How can one small protein complement a surface that is acidic, basic and greasy within a short span? The site in question belongs to an ArsR/SmtB family metalloregulatory transcription factor from Cobetia. It combines a glutamate-bearing loop, strands that carry arginines, and helices that mix nonpolar and polar side chains. The binder is a nanobody. Every structure and outcome below comes from computational prediction rather than measurement.

Target sequence: MTPLQVFKCLAEDTRLTVVQLLAQMEELCVCEFIWLLEQRAMPISQPKVSRHLAQLRDAGLLTSQRRGQWVHYRLAPDLPAWCHQILATLCQANAREVSRWVAWLETMPNRPVRCC

Starting nanobody: EVQLVESGGGLVQPGGSLRLSCAASGFTLSRHYMSWVRQAPGKGLEWVSYISGREGTTNYADSVKGRFTISRDNSKNTLYLQMNSLRAEDTASYYCARVYHFSDVAAVWGQGTLVTVSS

Numbering runs sequentially along each chain, not by an antibody scheme. All swaps are in the nanobody, and target residues are marked as such. Each mutant is built from and compared with the parent sequence, meaning the best design so far.

Problem 1. In CDR3, R98 hydrogen bonds to target Q24, and S103 grazes target A88. What do R98P and S103G do?

Solution. Computed binding goes down sharply, and no reliable pose emerges. Proline restricts the backbone while glycine loosens it, so the loop may lose its shape, though either swap could be responsible.

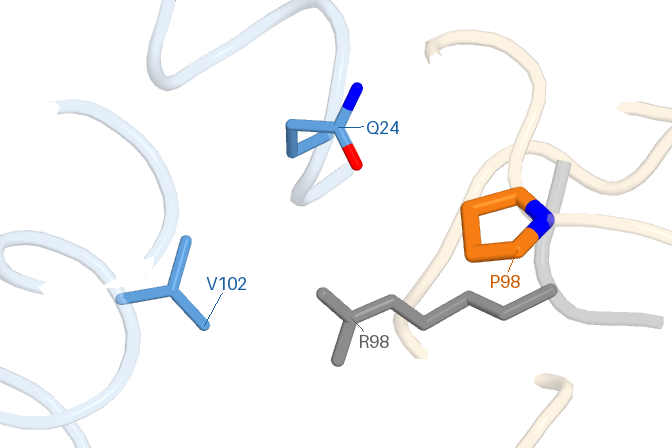
R98P beside target Q24 and V102, with the old side chain gray, the new one orange and target residues blue. The close-ups each come from a single predicted structure, whose polar contacts are dashed; the description keeps to bonds found in a majority of the models.

Problem 2. Y100 in CDR3 rests against target Q24, A88, C91 and Q92. How does Y100P fare with S103Y, at the edge of target A88?

Solution. The pair is predicted to be strongly deleterious, leaving the complex uncertain. Trading a broad ring for proline plausibly costs both contact and loop geometry, and the added tyrosine may crowd its neighbors.

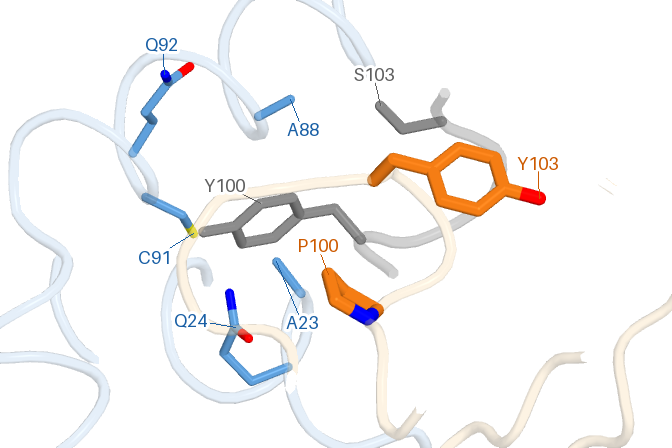
Y100P and S103Y with target A23, Q24, A88, C91 and Q92.

Problem 3. Y33 in CDR1 lies against target A23, Q24 and E26, R98 bonds to target Q24, and F102 touches target H84. What follows from Y33R, R98T and F102L?

Solution. Computed binding falls steeply, with no trustworthy pose. Two aromatic rings and a hydrogen bond partner are replaced at once, so the cause cannot be singled out.

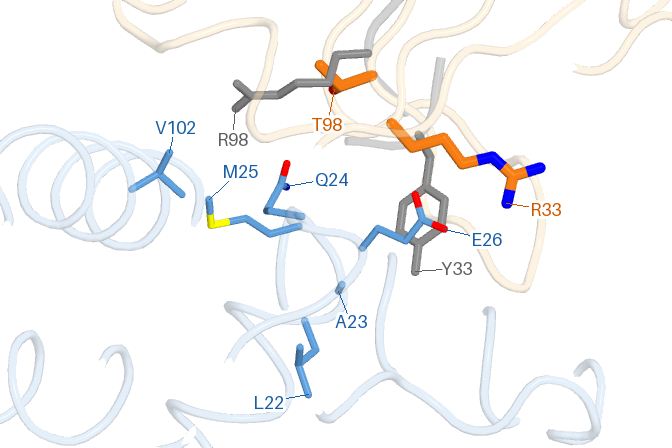
Y33R and R98T with target residues L22 to E26 and V102.

Problem 4. E55 in CDR2 forms a salt bridge with target R74 but sits near the like charge of target E26. What does the shorter acid of E55D change?

Solution. The swap is predicted to be about neutral and is not kept. D55 has the same attraction and repulsion, which probably explains the tie, although R54 newly touches target E27.

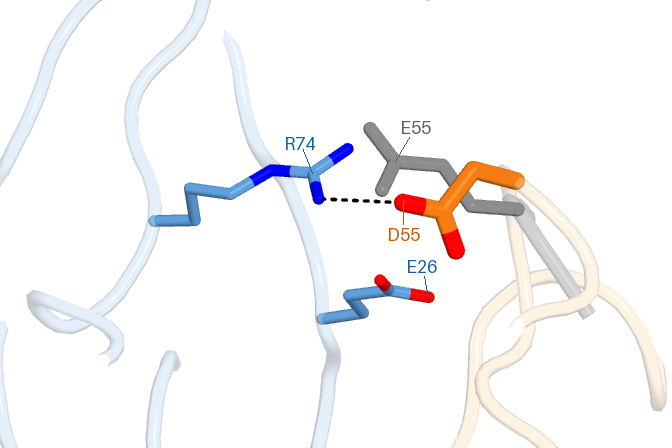
E55D with target E26 and R74.

Problem 5. R54 in CDR2 bonds through its backbone to target E26 and lies against the similarly charged target R67 and R114. What happens when R54K accompanies Y33D, which replaces the ring beside target A23, Q24 and E26?

Solution. A large drop in computed binding follows, and the nanobody cannot be placed with confidence. Lysine preserves the charge, whereas aspartate removes a ring and brings an acid toward target E26. That makes Y33D the likelier culprit, without isolating it.

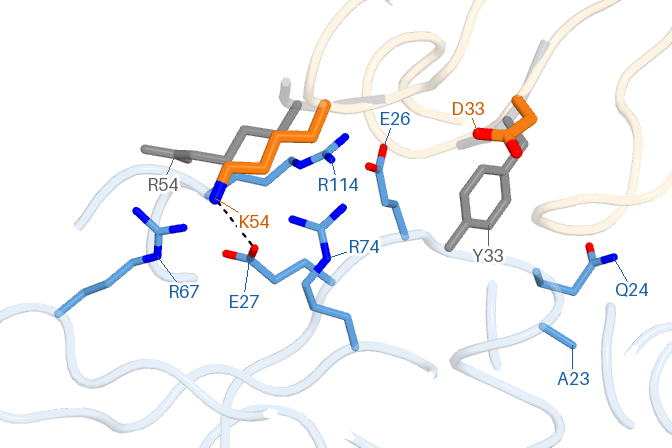
R54K and Y33D with target A23, Q24, E26, E27, R67, R74 and R114.

Problem 6. H32 in CDR1 hydrogen bonds to the backbone of target Q24 and touches target M25, while S52 in CDR2 just reaches target E26. What is the effect of H32F with S52H?

Solution. Computed binding goes up, and this mutant becomes the parent sequence. F32 gives up the hydrogen bond but nestles among target Q24, M25, V102 and E106. H52 touches and hydrogen bonds to target E26, while R54 loses its backbone bond there. A nonpolar ring may suit the methionine and valine better than histidine does, but both swaps could contribute.

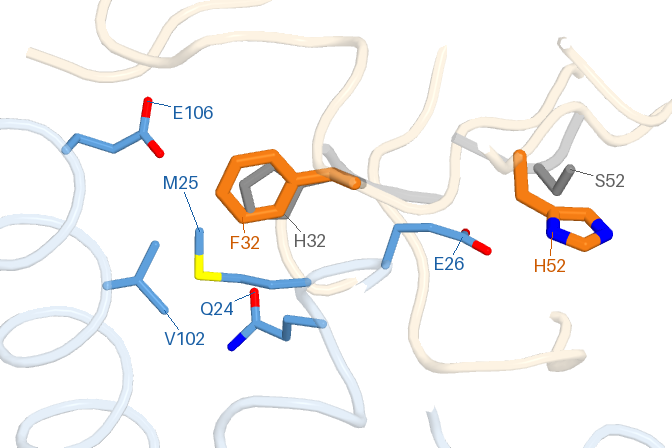
H32F and S52H with target Q24, M25, E26, V102 and E106.

Problem 7. F32 now meets target Q24, M25, V102 and E106, and Y100 covers target Q24, A88, C91 and Q92. How do the aliphatic replacements F32I and Y100M compare?

Solution. They are predicted to be highly deleterious, and no dependable pose is found. Hydrophobicity alone seems insufficient at one or both positions, perhaps because neither side chain offers a flat face.

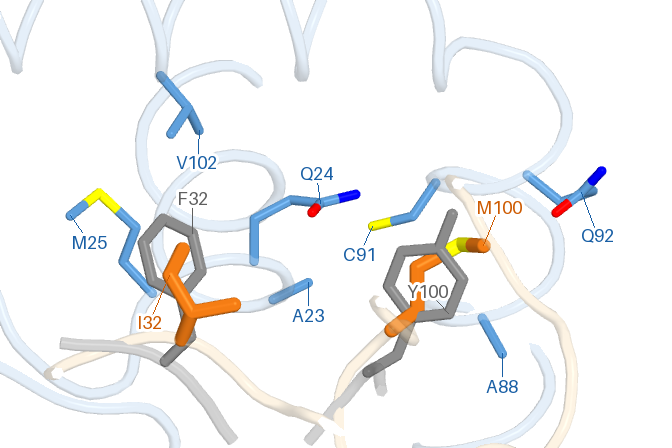
Y100M and F32I with target A23, Q24, M25, A88, C91, Q92 and V102.

Problem 8. R31 in CDR1 touches target M25 and the like-charged R111, forms a salt bridge with target E32, and shares a backbone bond with target E26. In CDR3, V99 skims target A23 and A107 skims target Q24. What do R31D, V99T and A107F do together?

Solution. Computed binding goes down, so the parent sequence stands. D31 keeps the backbone bond and pairs with target R111, but loses target E32 and sits near the acidic target E106. T99 makes only light contact. F107 settles on target Q24, C91 and Q92, while Y100 shifts from them toward target A23 and H84. Either the charge reversal or this rearrangement could account for the loss.

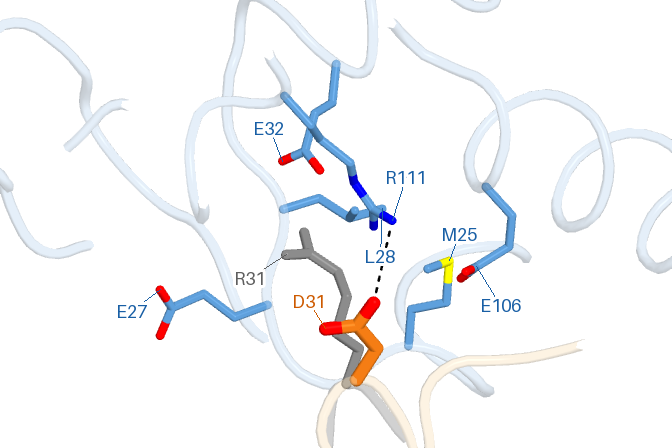
R31D with target M25, E27, L28, E32, E106 and R111.

Problem 9. H52 touches and bonds to target E26, while V99 and A107 lie at the fringes of target A23 and Q24. What results from H52S, V99T and A107F?

Solution. The combination is predicted to be beneficial, and all three swaps carry forward. S52 still bonds to target E26, and R54 regains its backbone bond there. T99 remains peripheral. F107 again takes over target Q24, C91 and Q92 as Y100 moves toward target A23, so the two rings probably cover more helical surface than one did. This casts suspicion on R31D in the previous mutant, though position 52 also differs.

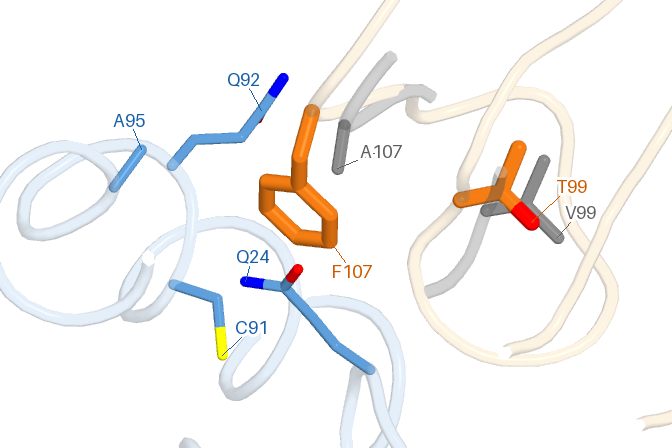
A107F and V99T with target Q24, C91, Q92 and A95.

Problem 10. F32 sits by target M25 and V102, Y33 spans target A23, Q24 and E26, and Y100 now touches target A23, L87 and A88 and bonds to target H84. What comes of F32L, Y33D and Y100S?

Solution. Computed binding goes down by a wide margin, without a credible pose. Losing three rings probably strips away much of the fit, but their shares cannot be separated.

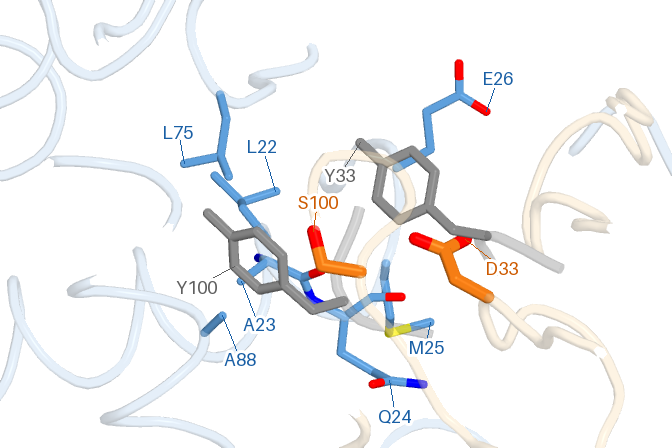
Y33D and Y100S with target residues L22 to E26, L75 and A88.

Problem 11. H101 in CDR3 makes a backbone-to-backbone hydrogen bond with target A23 and leans on target H84. What does H101S do?

Solution. It is predicted to be deleterious. The backbone bond survives, but serine no longer reaches target H84. Because this swap comes alone, it suggests that the histidine side chain contributes in its own right.

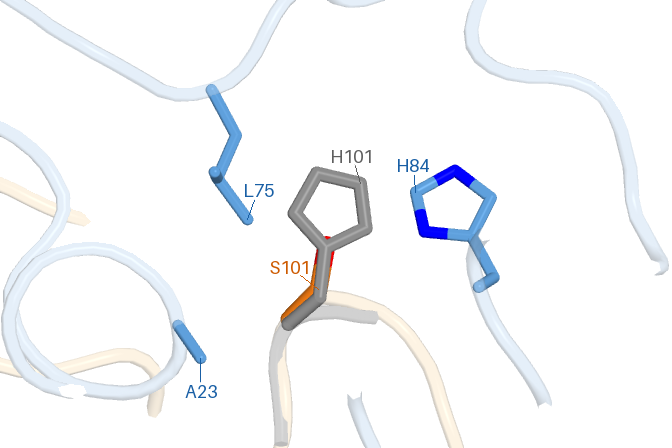
H101S with target A23, L75 and H84.

Problem 12. E55 again bridges to target R74 while lying near target E26. What does E55D do in the current parent sequence?

Solution. This time computed binding goes up, and D55 is kept. It has no persistent target contact, so both the salt bridge and the repulsion disappear. R54 loses its backbone bond to target E26 but lies against target E27 and R74, and Y33 gains target M25. Relieved repulsion or better neighboring contacts may explain the gain. Since the same swap was neutral earlier, its value appears to depend on context.

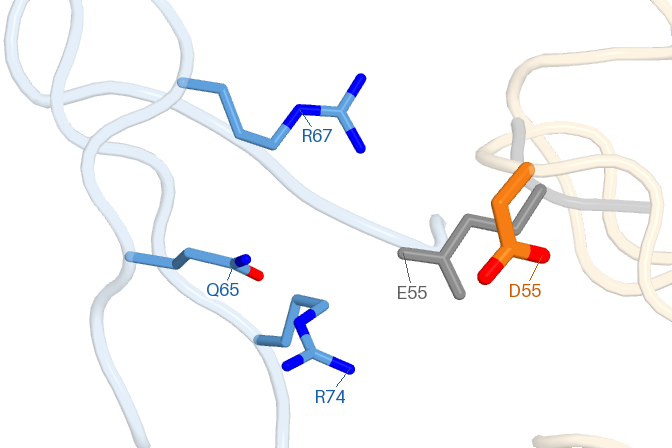
E55D with target Q65, R67 and R74.

Problem 13. F32 contacts target Q24, M25, V102 and E106. R54 touches target E27 and R74, close to the positive charges of target R67 and R74. How does F32V with R54L fare?

Solution. The mutant is predicted to be severely deleterious. L54 touches target E26 and E27 and makes a backbone bond to the former, but V32 only brushes the target, and Y33 loses its backbone bond to target Q24. Valine may be too small to replace the ring, and leucine may suit the charged surroundings poorly.

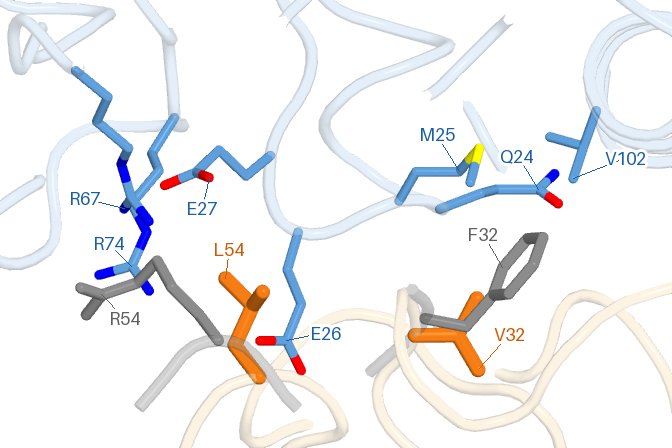
R54L and F32V with target residues Q24 to E27, R67, R74 and V102.

Problem 14. G53 in CDR2 bonds through its backbone to target E26, and R98 now only grazes target Q24 and V102. What do G53N and R98A do?

Solution. Computed binding drops heavily, and the pose is unresolved. Position 53 may have little room for a side chain, or R98 may support the shape of CDR3 despite its light contact.

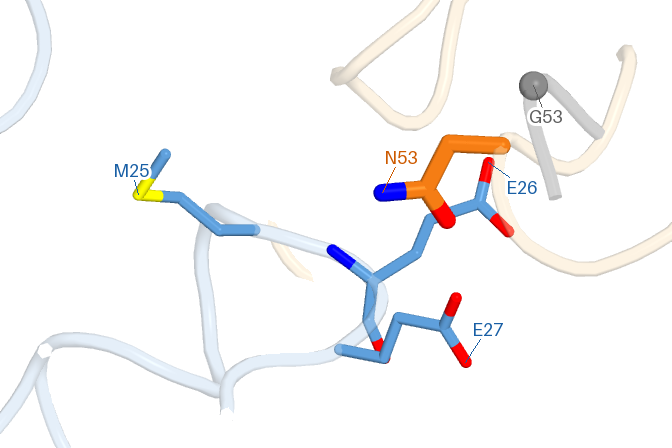
G53N laid onto the earlier design's pose, with target M25, E26 and E27.

Problem 15. S52 bonds to target E26, Y100 bonds to target H84, and H101 touches that histidine while bonding to the backbone of target A23. What is the result of S52R, Y100F and H101Y?

Solution. Together they are predicted to be strongly deleterious. R52 gains a salt bridge with target E26 but approaches target R74. F100 keeps its nonpolar contacts and adds target C91, yet lacks the hydroxyl to bond with target H84. Y101 reaches target L75, A76 and P77, bonding to the backbone of the last two but losing target A23. The new contacts apparently fail to repay the lost bonds, including that of Y33 to target Q24.

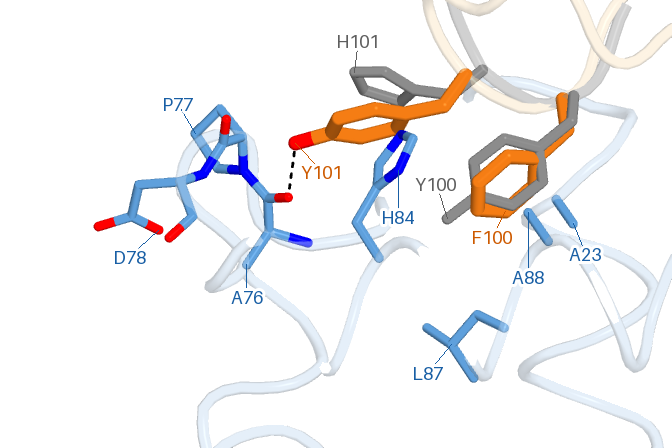
Y100F and H101Y with target A23, A76, P77, D78, H84, L87 and A88.

Problem 16. F32 lies among target Q24, M25, V102 and E106, and F107 across target Q24, C91, Q92 and A95. What happens with F32H and F107A, which restore the starting residues?

Solution. Computed binding goes far down. H32 recovers its bond to the backbone of target Q24 but loses target V102 and E106. A107 hardly reaches the target, and Y100 loses its bond to target H84. The broad contact of one or both phenylalanines seems worth more than the recovered hydrogen bond.

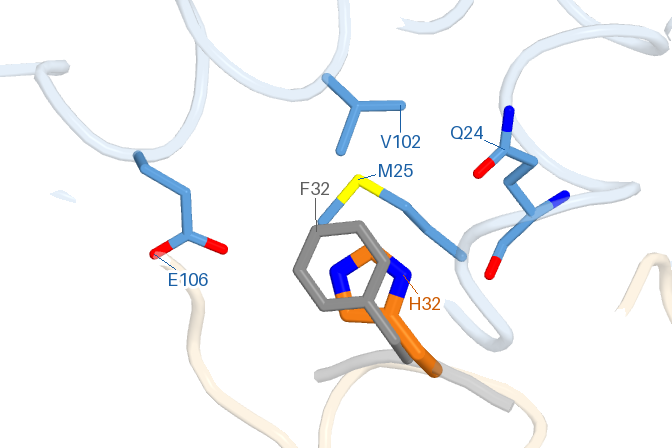
F32H with target Q24, M25, V102 and E106.

Problem 17. With F107 spanning target Q24, C91, Q92 and A95, what does F107L alone do?

Solution. The predicted effect is deleterious and large. Leucine retains target Q24, C91 and Q92 but misses target A95, while Y33 and R54 each give up some contact. The modest change in partners does not fully explain the drop, but the ring's reach and flat shape probably matter.

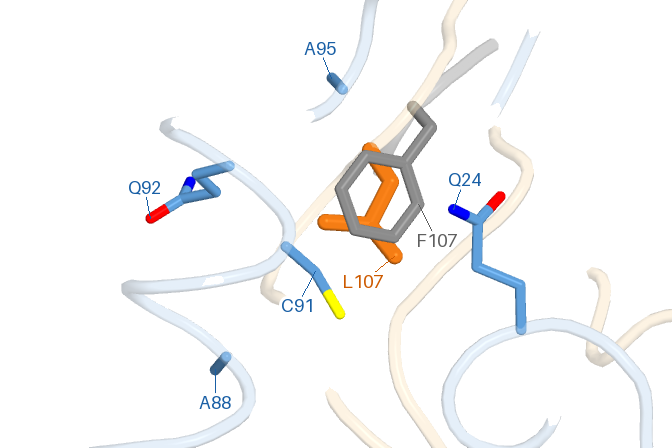
F107L with target Q24, A88, C91, Q92 and A95.

Problem 18. S52 and the backbone of G53 both hydrogen bond to target E26. What do S52F and G53K do?

Solution. Computed binding declines sharply. Both new side chains touch target E26, and K53 keeps the backbone bond but forms no salt bridge. The bond from position 52 vanishes, and F27 in CDR1 loses target E106. Added bulk may nudge the nanobody out of position.

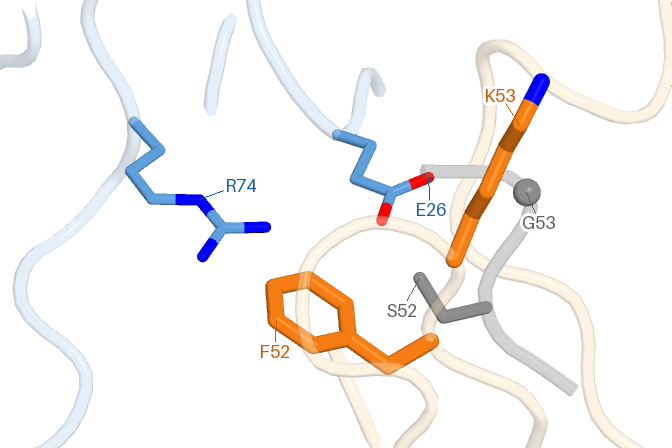
G53K and S52F with target E26 and R74.

Problem 19. The partners of F107 include the polar target Q24 and Q92 as well as C91 and A95. How does F107N compare?

Solution. It is predicted to be very deleterious. Asparagine merely grazes target Q24, and Y33 loses its backbone bond there. New salt bridges, from R54 to target E27 and D55 to target R74, do not compensate. As with leucine, the likely cause is reduced coverage of the helical surface.

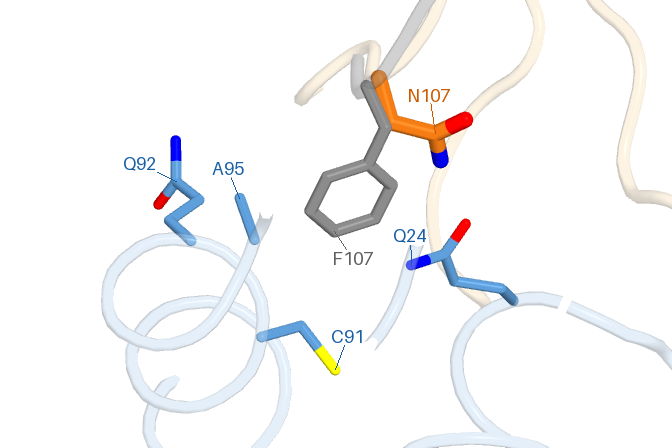
F107N with target Q24, C91, Q92 and A95.

The best design overall is the mutant from Problem 12, which differs from the start by H32F, E55D, V99T and A107F. Its computed binding is far above that of the starting nanobody, and its interface is predicted with confidence.

Final nanobody: EVQLVESGGGLVQPGGSLRLSCAASGFTLSRFYMSWVRQAPGKGLEWVSYISGRDGTTNYADSVKGRFTISRDNSKNTLYLQMNSLRAEDTASYYCARTYHFSDVAFVWGQGTLVTVSS

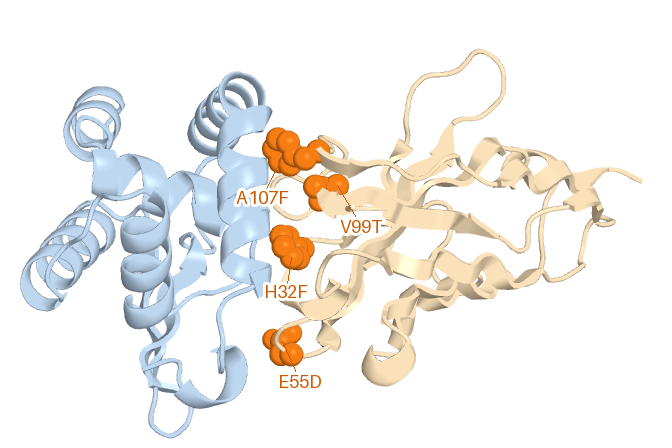
The whole final complex, with the target pale blue, the binder pale orange and side chains that differ from the start as orange spheres.

The predictions favor a binder that surrounds the target's A23 to E26 segment with aromatic rings and backbone hydrogen bonds. The clearest evidence from single swaps is for phenylalanine at 107, across target Q24, C91, Q92 and A95, and for histidine over serine at 101, beside target H84. Phenylalanine at 32, by target M25 and V102, and tyrosines at 33 and 100 also appear favored, although they change only alongside other positions.

Around target E26, the predictions lean toward small residues, with S52 and G53 supplying hydrogen bonds, and toward aspartate at 55 in the final context. T28 and R31 complete the CDR1 contacts at target E106, M25 and E26, while T99 has no demonstrated role of its own. The changes to avoid, on this computed evidence, are shrinking the interface rings, adding bulk at 53, placing acids at 31 or 33, and putting proline at 98 or 100. An extra salt bridge on this mixed-charge surface is no guarantee of better predicted binding.